The surface this binder covers is mostly loop, with a little helix and a short stretch of strand, and it mixes exposed aromatic rings with backbone groups and charged side chains. It belongs to an FCP1 homology domain-containing protein from Comamonadaceae.

The target sequence: MSILFLDFDGVLHPEHCHASKHFCCLPILEDALRHVPACQVVITSTWRLEKSFEDLLQRFSLDITALIDGVTPRYCELVNVPNTLVGYDREAECHAWLWANKLPHCNWVAVDDRSWLYRPFCKSLFLVDGRTGLTQATGSQLAARLQSLF

The starting design, a minibinder of 74 residues: SQLELQILNFARQFKKRGKSVSKLLNYFRDLVIAAQLVPDRDYLMELFDKFKRIAKDDLGIDEKELNRIQKEAQ

Every structure and binding outcome here is predicted, and none has been measured.

At the start, the binder's first helix runs past target S115, W116, F121, L125 and L127, while its second helix lies over target Y88, P120 and F121. Each step makes one or two swaps in the current lead, the best design so far, and is judged against it.

## Step 1: L3A/Q13N

In the first helix, binder L3 rests against target F121 and binder Q13 against target W116. What happens when L3A/Q13N shortens both? The pair scores above the start and becomes the current lead. A3 and N13 still reach the same rings, so the extra length seems unnecessary, though neither swap can be credited alone.

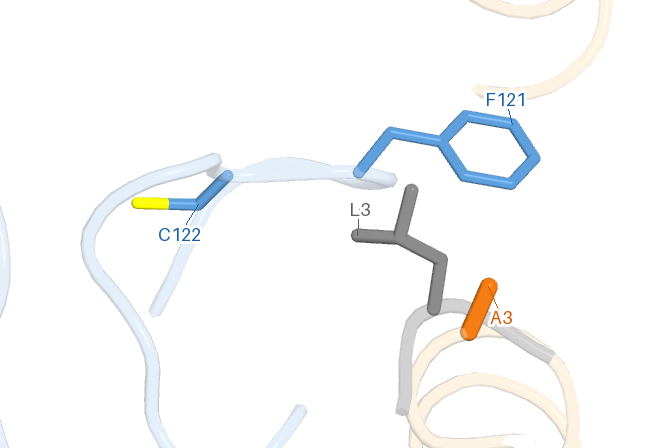
L3A beside target F121 and C122, with the old side chain gray, the new one orange and target residues blue. Dashes in these pictures mark polar contacts in a single prediction; a bond that most other predictions lack is treated as absent in the text.

## Step 2: Q2L

Binder Q2 lies against target L127 and hydrogen-bonds to its backbone. Does Q2L suit this leucine-bearing strand? The swap is predicted to impair binding, and Q2 stays. Leucine only grazes target L125, and its side chain cannot form the hydrogen bond, which probably accounts for the loss.

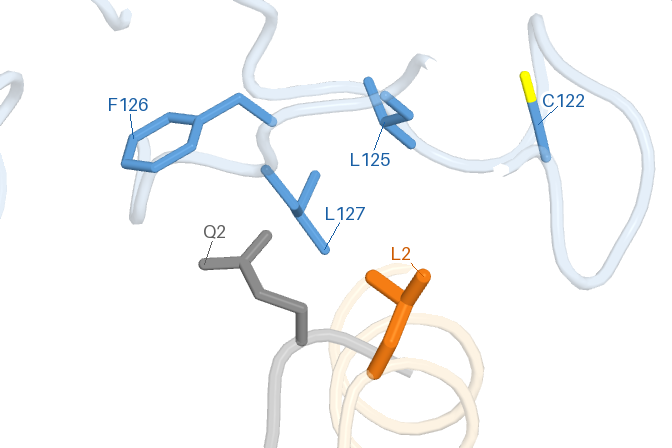
Q2L with target C122, L125, F126 and L127.

## Step 3: L31F

Binder L31, in the second helix, sits on target P120 and F121. What does an aromatic ring do here, as in L31F? It scores about level with the current lead and is not kept. F31 meets the same two residues, and binder Q6 gains a hydrogen bond to the target F121 backbone. Either nonpolar side chain appears to serve.

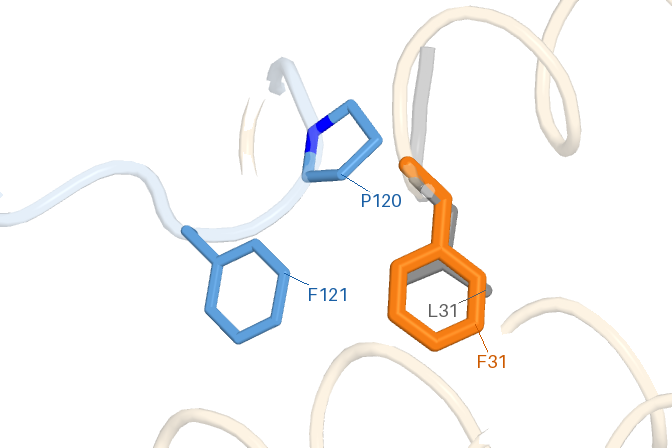
L31F next to target P120 and F121.

## Step 4: Q6R

Binder Q6 nestles against target S115 and L125, with backbone hydrogen bonds involving target S115 and R119. Can the longer, positive side chain of Q6R do that work? The calculation disfavors it, so Q6 remains. The variant cannot be placed reliably on the target. Perhaps arginine is too long, or misses the amide's ability to both donate and accept hydrogen bonds.

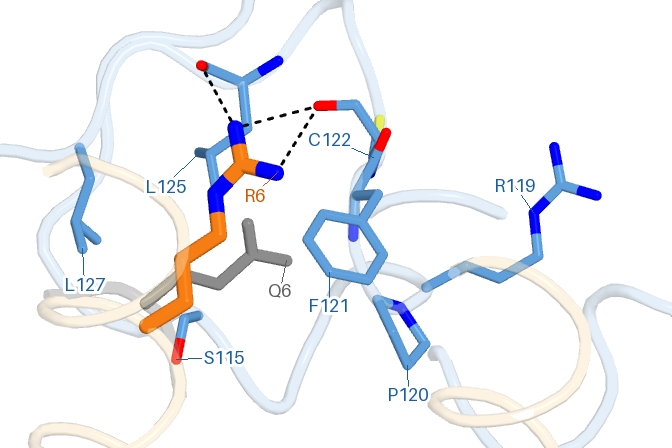
Q6R among target residues including S115, R119, F121 and L125.

## Step 5: Q6F

Since binder Q6 touches the nonpolar target L125 as well as S115, how does Q6F fare? It scores far below the current lead and is dropped. No dependable arrangement of the complex emerges. A bulky ring would plausibly crowd the site while leaving the target's backbone groups without a partner.

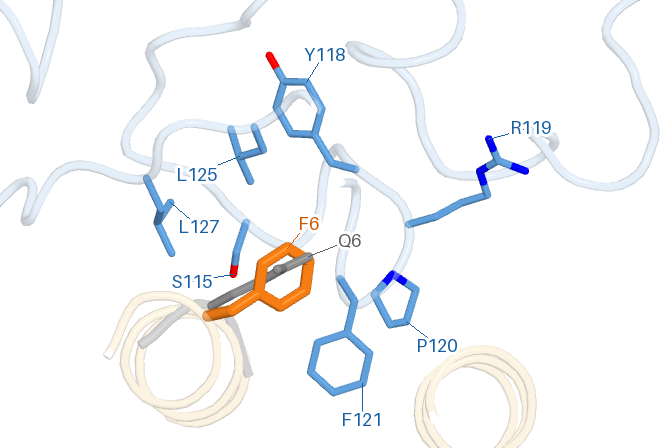
Q6F with nearby target residues including S115, Y118, R119 and L125.

## Step 6: K16L

Binder K16, in the first helix, makes no lasting contact with the target. Does it matter if K16L removes its charge? The calculation sees little difference, and K16 is retained. Leucine finds no partner either, consistent with a peripheral position, although binder Q6 picks up a hydrogen bond to the target F121 backbone.

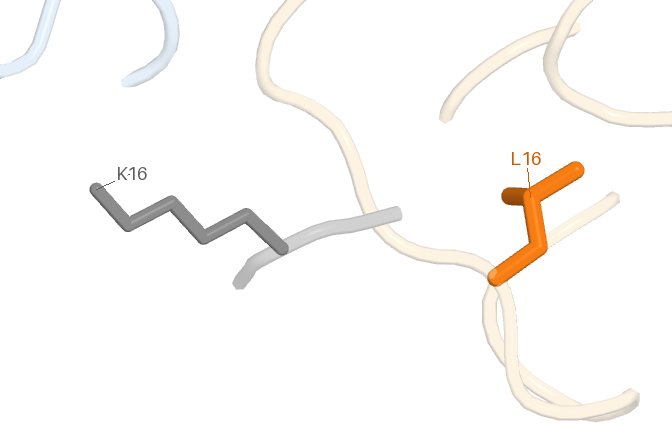
K16L, with the old binder laid onto the new pose and no target residue near enough to draw.

## Step 7: N13L/Y27M

Binder N13 touches target W116, and binder Y27 lies against target Y88 and P120. What comes of making both nonpolar with N13L/Y27M? The pair is expected neither to help nor to hurt, and the current lead stands. L13 stays on target W116, while M27 meets target Y88 and W116. Among other shifts, binder Q6 gains contact with target F121 and binder R17 leaves target W116, so gains and losses may cancel.

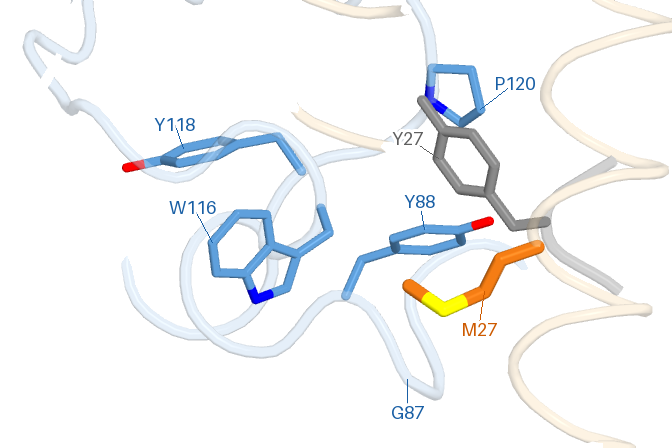
Y27M with target G87, Y88, W116, Y118 and P120.

## Step 8: Q6D

Binder Q6 bridges target S115, R119 and L125. Is the shorter, acidic side chain of Q6D a workable substitute? It is predicted to destabilize the complex severely and is discarded. The binder's placement becomes uncertain. Aspartate probably falls short, and its side chain cannot donate a hydrogen bond to a backbone carbonyl.

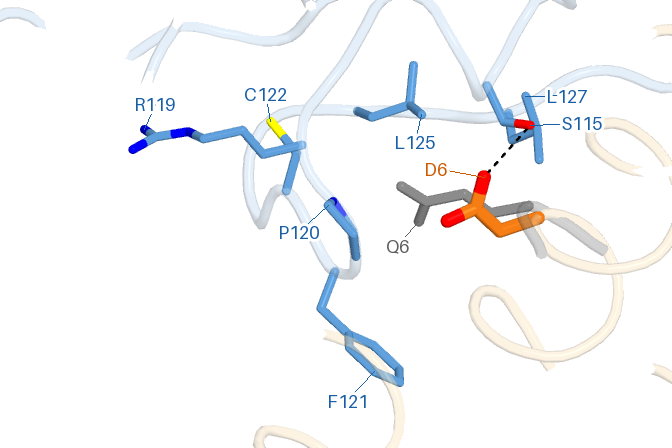
Q6D amid target residues including S115, R119, C122 and L125.

## Step 9: Y27L

The ring of binder Y27 spans target Y88 and P120. Can leucine cover them in Y27L? This swap is strongly disfavored by the calculation, and Y27 stays. There is no trustworthy model of the new contacts. Because methionine is tolerated, at least alongside N13L, the trouble may be leucine's shorter, branched shape more than the missing ring.

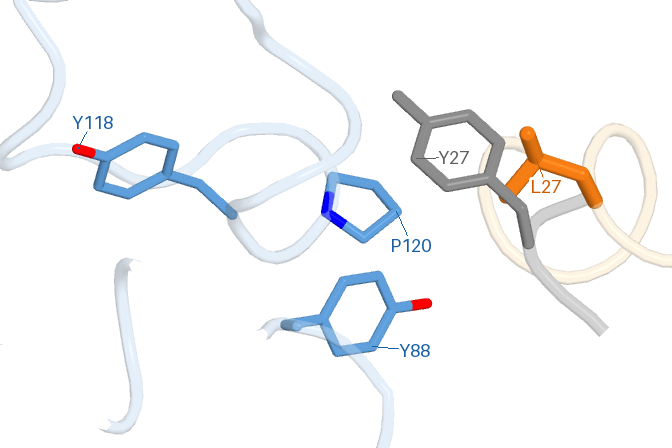
Y27L beside target Y88, Y118 and P120.

## Step 10: L31W

Binder L31 covers target P120 and F121. What if L31W offers them the largest ring system available? The variant scores below the current lead and is set aside. W31 touches the same pair, so its bulk may be awkward without winning a new partner. Binder R12 also comes close to the like-charged target R131.

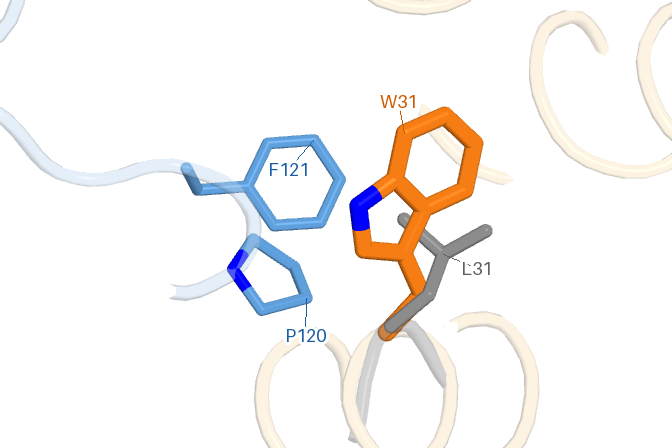
L31W against target P120 and F121.

## Step 11: L31Y

And how does L31Y do where binder L31 meets target P120 and F121? It is expected to hurt badly, so leucine remains. The prediction settles on no reliable binding position. Tyrosine differs from the tolerated phenylalanine only by a hydroxyl, which suggests that this group's polarity or added length fits poorly here.

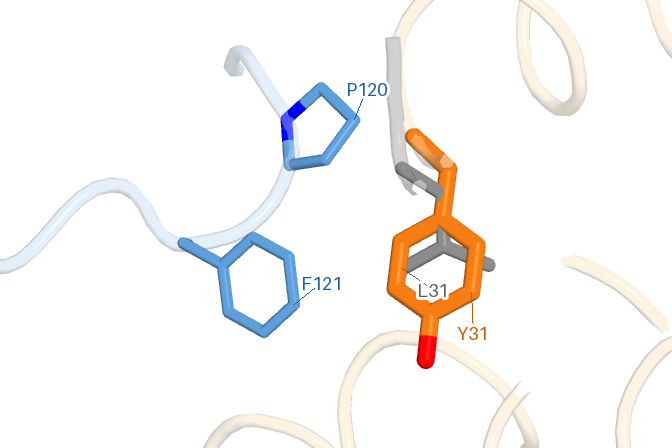
L31Y with target P120 and F121.

## Step 12: K19L

Binder K19, in the loop after the first helix, only brushes target W116. What does K19L make of that position? It is predicted to improve binding and joins the current lead. L19 settles against the tryptophan, probably because a compact hydrocarbon covers the ring better than a mobile, charged lysine. Binder Q6 also gains contact with target P120 and a hydrogen bond to the target F121 backbone.

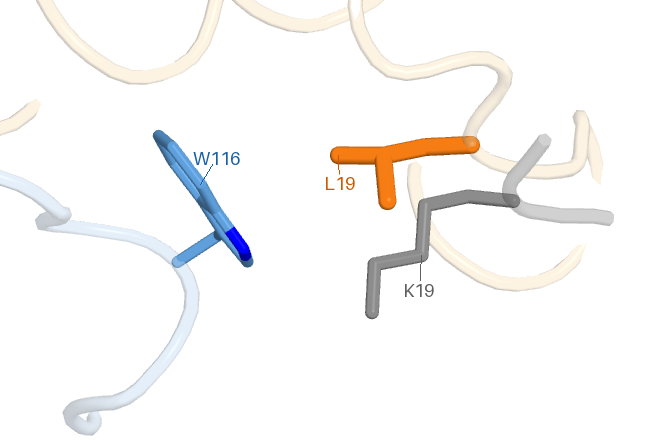
K19L beside target W116.

## Step 13: D30L

Binder D30 hydrogen-bonds to target Y88 and leans on both that ring and target P120. Does the same exchange of charge for hydrocarbon work in D30L? The variant scores far below the current lead, and D30 is kept. With no convincing placement to inspect, the likeliest explanation is the lost hydrogen bond to the tyrosine.

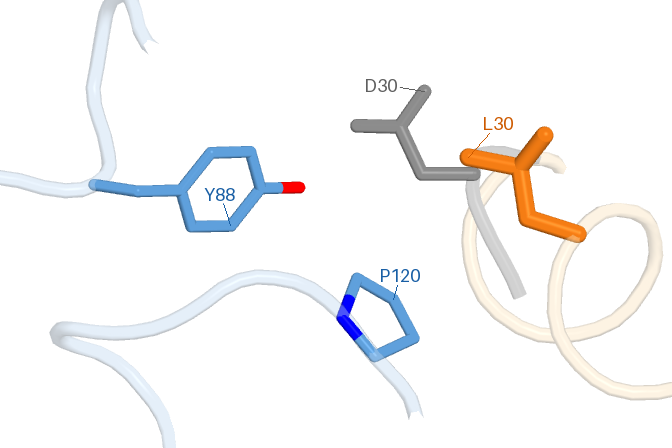
D30L next to target Y88 and P120.

## Step 14: Y27E

Binder Y27 shares target Y88 and P120 with that aspartate. How is a second acid received, through Y27E? It is predicted to impair binding greatly and goes no further. E27 holds no consistent contact, binder R17 loses its salt bridge to target E15, and binder Q6 loses its links to target R119 and P120. A carboxylate presumably prefers water to lying across these rings.

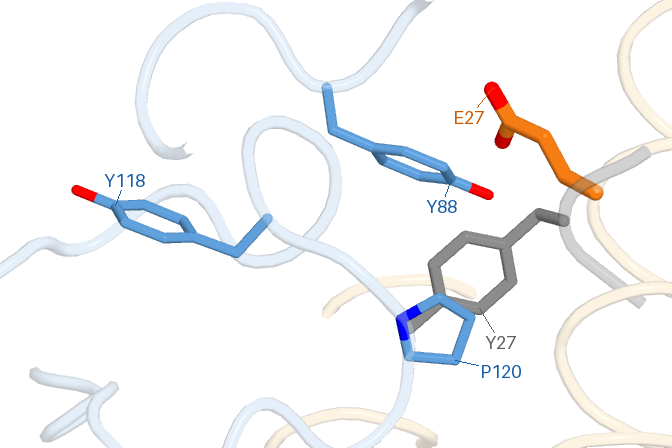
Y27E near target Y88, Y118 and P120.

## Step 15: F48V

Binder F48, in the third helix, has no persistent contact with the target. Can shrinking it with F48V make a difference? The calculation favors it by a wide margin, and it enters the current lead.

V48 makes no regular target contact either. Elsewhere, binder R12 gains a salt bridge with target D129 and touches target R131, while binder Q6 trades its links to target R119 and P120 for contact with F121. The smaller residue may let the helices settle differently, but the contacts do not clearly explain so large a gain.

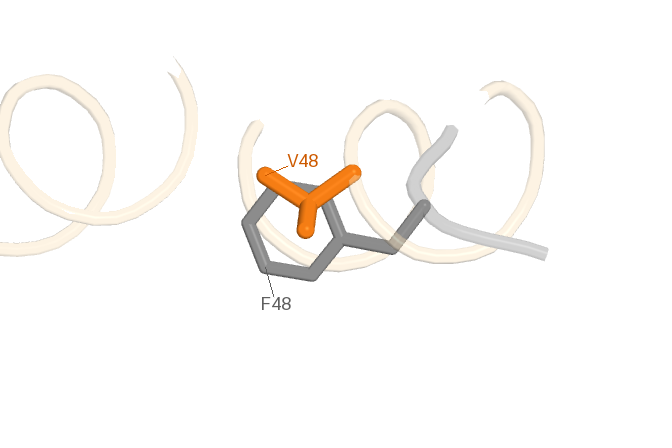
F48V, with no target residue close enough to be drawn.

## Step 16: V38D

Binder V38 sits in the loop after the second helix, without a regular partner on the target. What does a negative charge do there, in V38D? The swap is predicted to stabilize the complex and is carried forward. D38 forms a salt bridge with target K123, the likely source of the benefit. Binder I7 and V48 now touch target F121, while binder R12 loses its bridge to target D129.

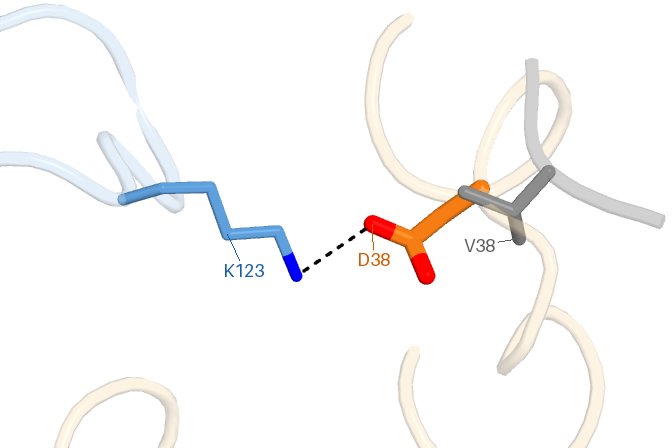
V38D beside target K123.

## Step 17: L31Y

Binder L31 still rests on target P120 and F121, but the current lead now includes K19L/V38D/F48V. How does L31Y fare in this setting? It scores below the current lead, though by less than before, and is not adopted. Y31 contacts both residues, and binder A34 and A35 reach target F121. However, binder Q6 and I7 slip off that ring, and Q6 loses a hydrogen bond to the target C122 backbone. Tyrosine may fit only at the first helix's expense.

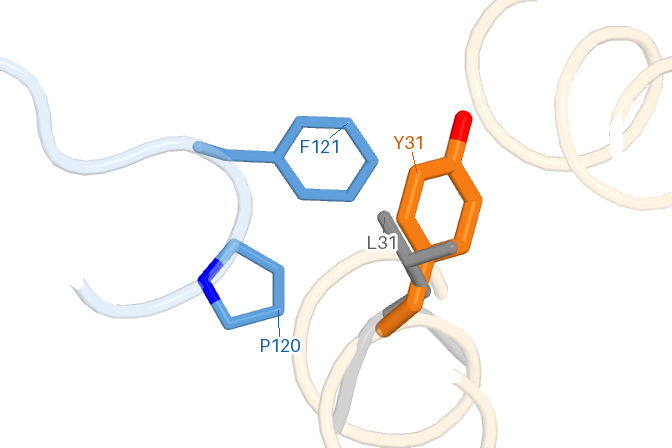
L31Y alongside target P120 and F121.

## Step 18: R12D

Binder R12 lies against target R131, bringing two positive charges together. What follows when R12D reverses one of them? Predicted binding is essentially unchanged, so R12 stays. D12 finds no lasting partner, and binder K16 loses a salt bridge it has by now formed with target E15. Any relief from repulsion may be offset by the lost contacts.

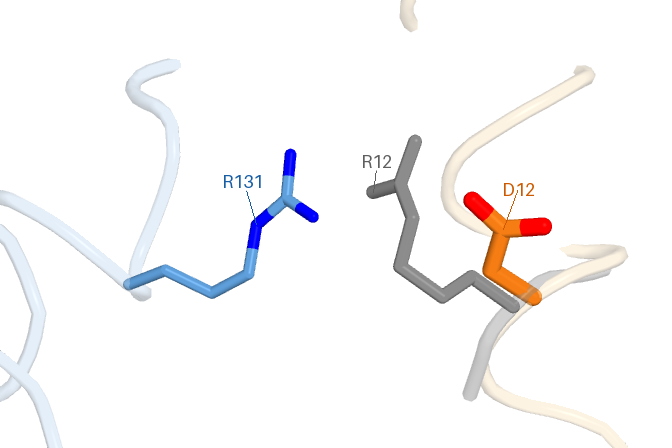
R12D near target R131.

## Step 19: F10V/D30L

Binder F10 lies on target W116 and shares a backbone hydrogen bond with target S115, while binder D30 bonds to target Y88 and touches P120. What does F10V/D30L do to these two patches? The pair is heavily disfavored by the calculation and is left behind. The modelled complex is too uncertain to show new contacts. D30L alone scores very poorly in an earlier design, so the cost of F10V cannot be separated out.

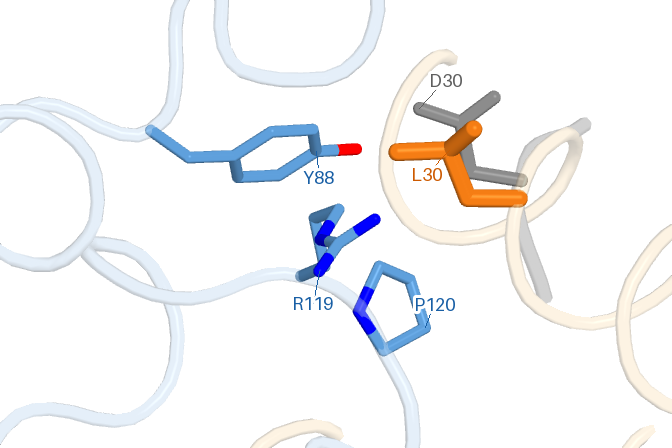
D30L with target Y88, R119 and P120, the variant laid onto the earlier design's pose.

## What this target wants

The best design overall carries L3A/Q13N/K19L/V38D/F48V. It scores far above the start, and its interface is predicted with confidence.

Its sequence: SQAELQILNFARNFKKRGLSVSKLLNYFRDLVIAAQLDPDRDYLMELVDKFKRIAKDDLGIDEKELNRIQKEAQ

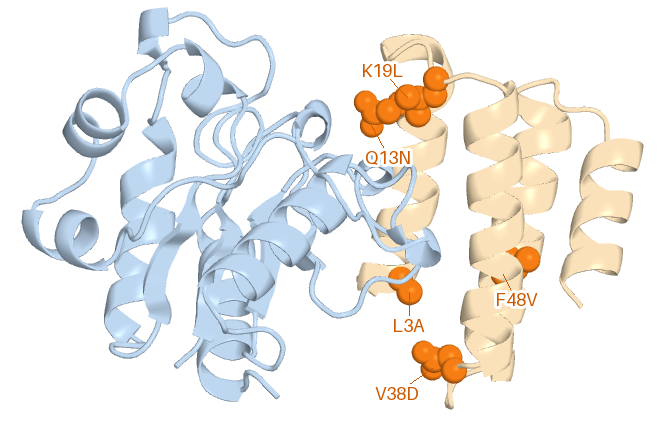
The whole final complex, with the target pale blue, the binder pale orange and side chains that differ from the start as orange spheres.

The predictions favor neutral amides where the first helix meets exposed target backbone. Binder Q2 bonds to target L127, Q6 to target S115, F121 and C122, and the unvaried N9 to target D113 and S115. Leucine at position 2 is disfavored, as are arginine and especially phenylalanine or aspartate at position 6.

Over the target's rings, they favor well-fitted, mostly nonpolar cover. Binder F10 and L19 lie on target W116, Y27 on target Y88 and P120, and L31 on target P120 and F121, with binder D30 supplying a hydrogen bond to Y88. Position 31 accepts phenylalanine, and position 27 may accept methionine. The choices to avoid are tyrosine or tryptophan at 31, leucine or glutamate at 27, and leucine at 30.

Around this center, the predictions favor an acid at binder position 38, facing target K123, and much prefer valine to phenylalanine at 48, while the charge swaps at binder positions 12 and 16 matter little.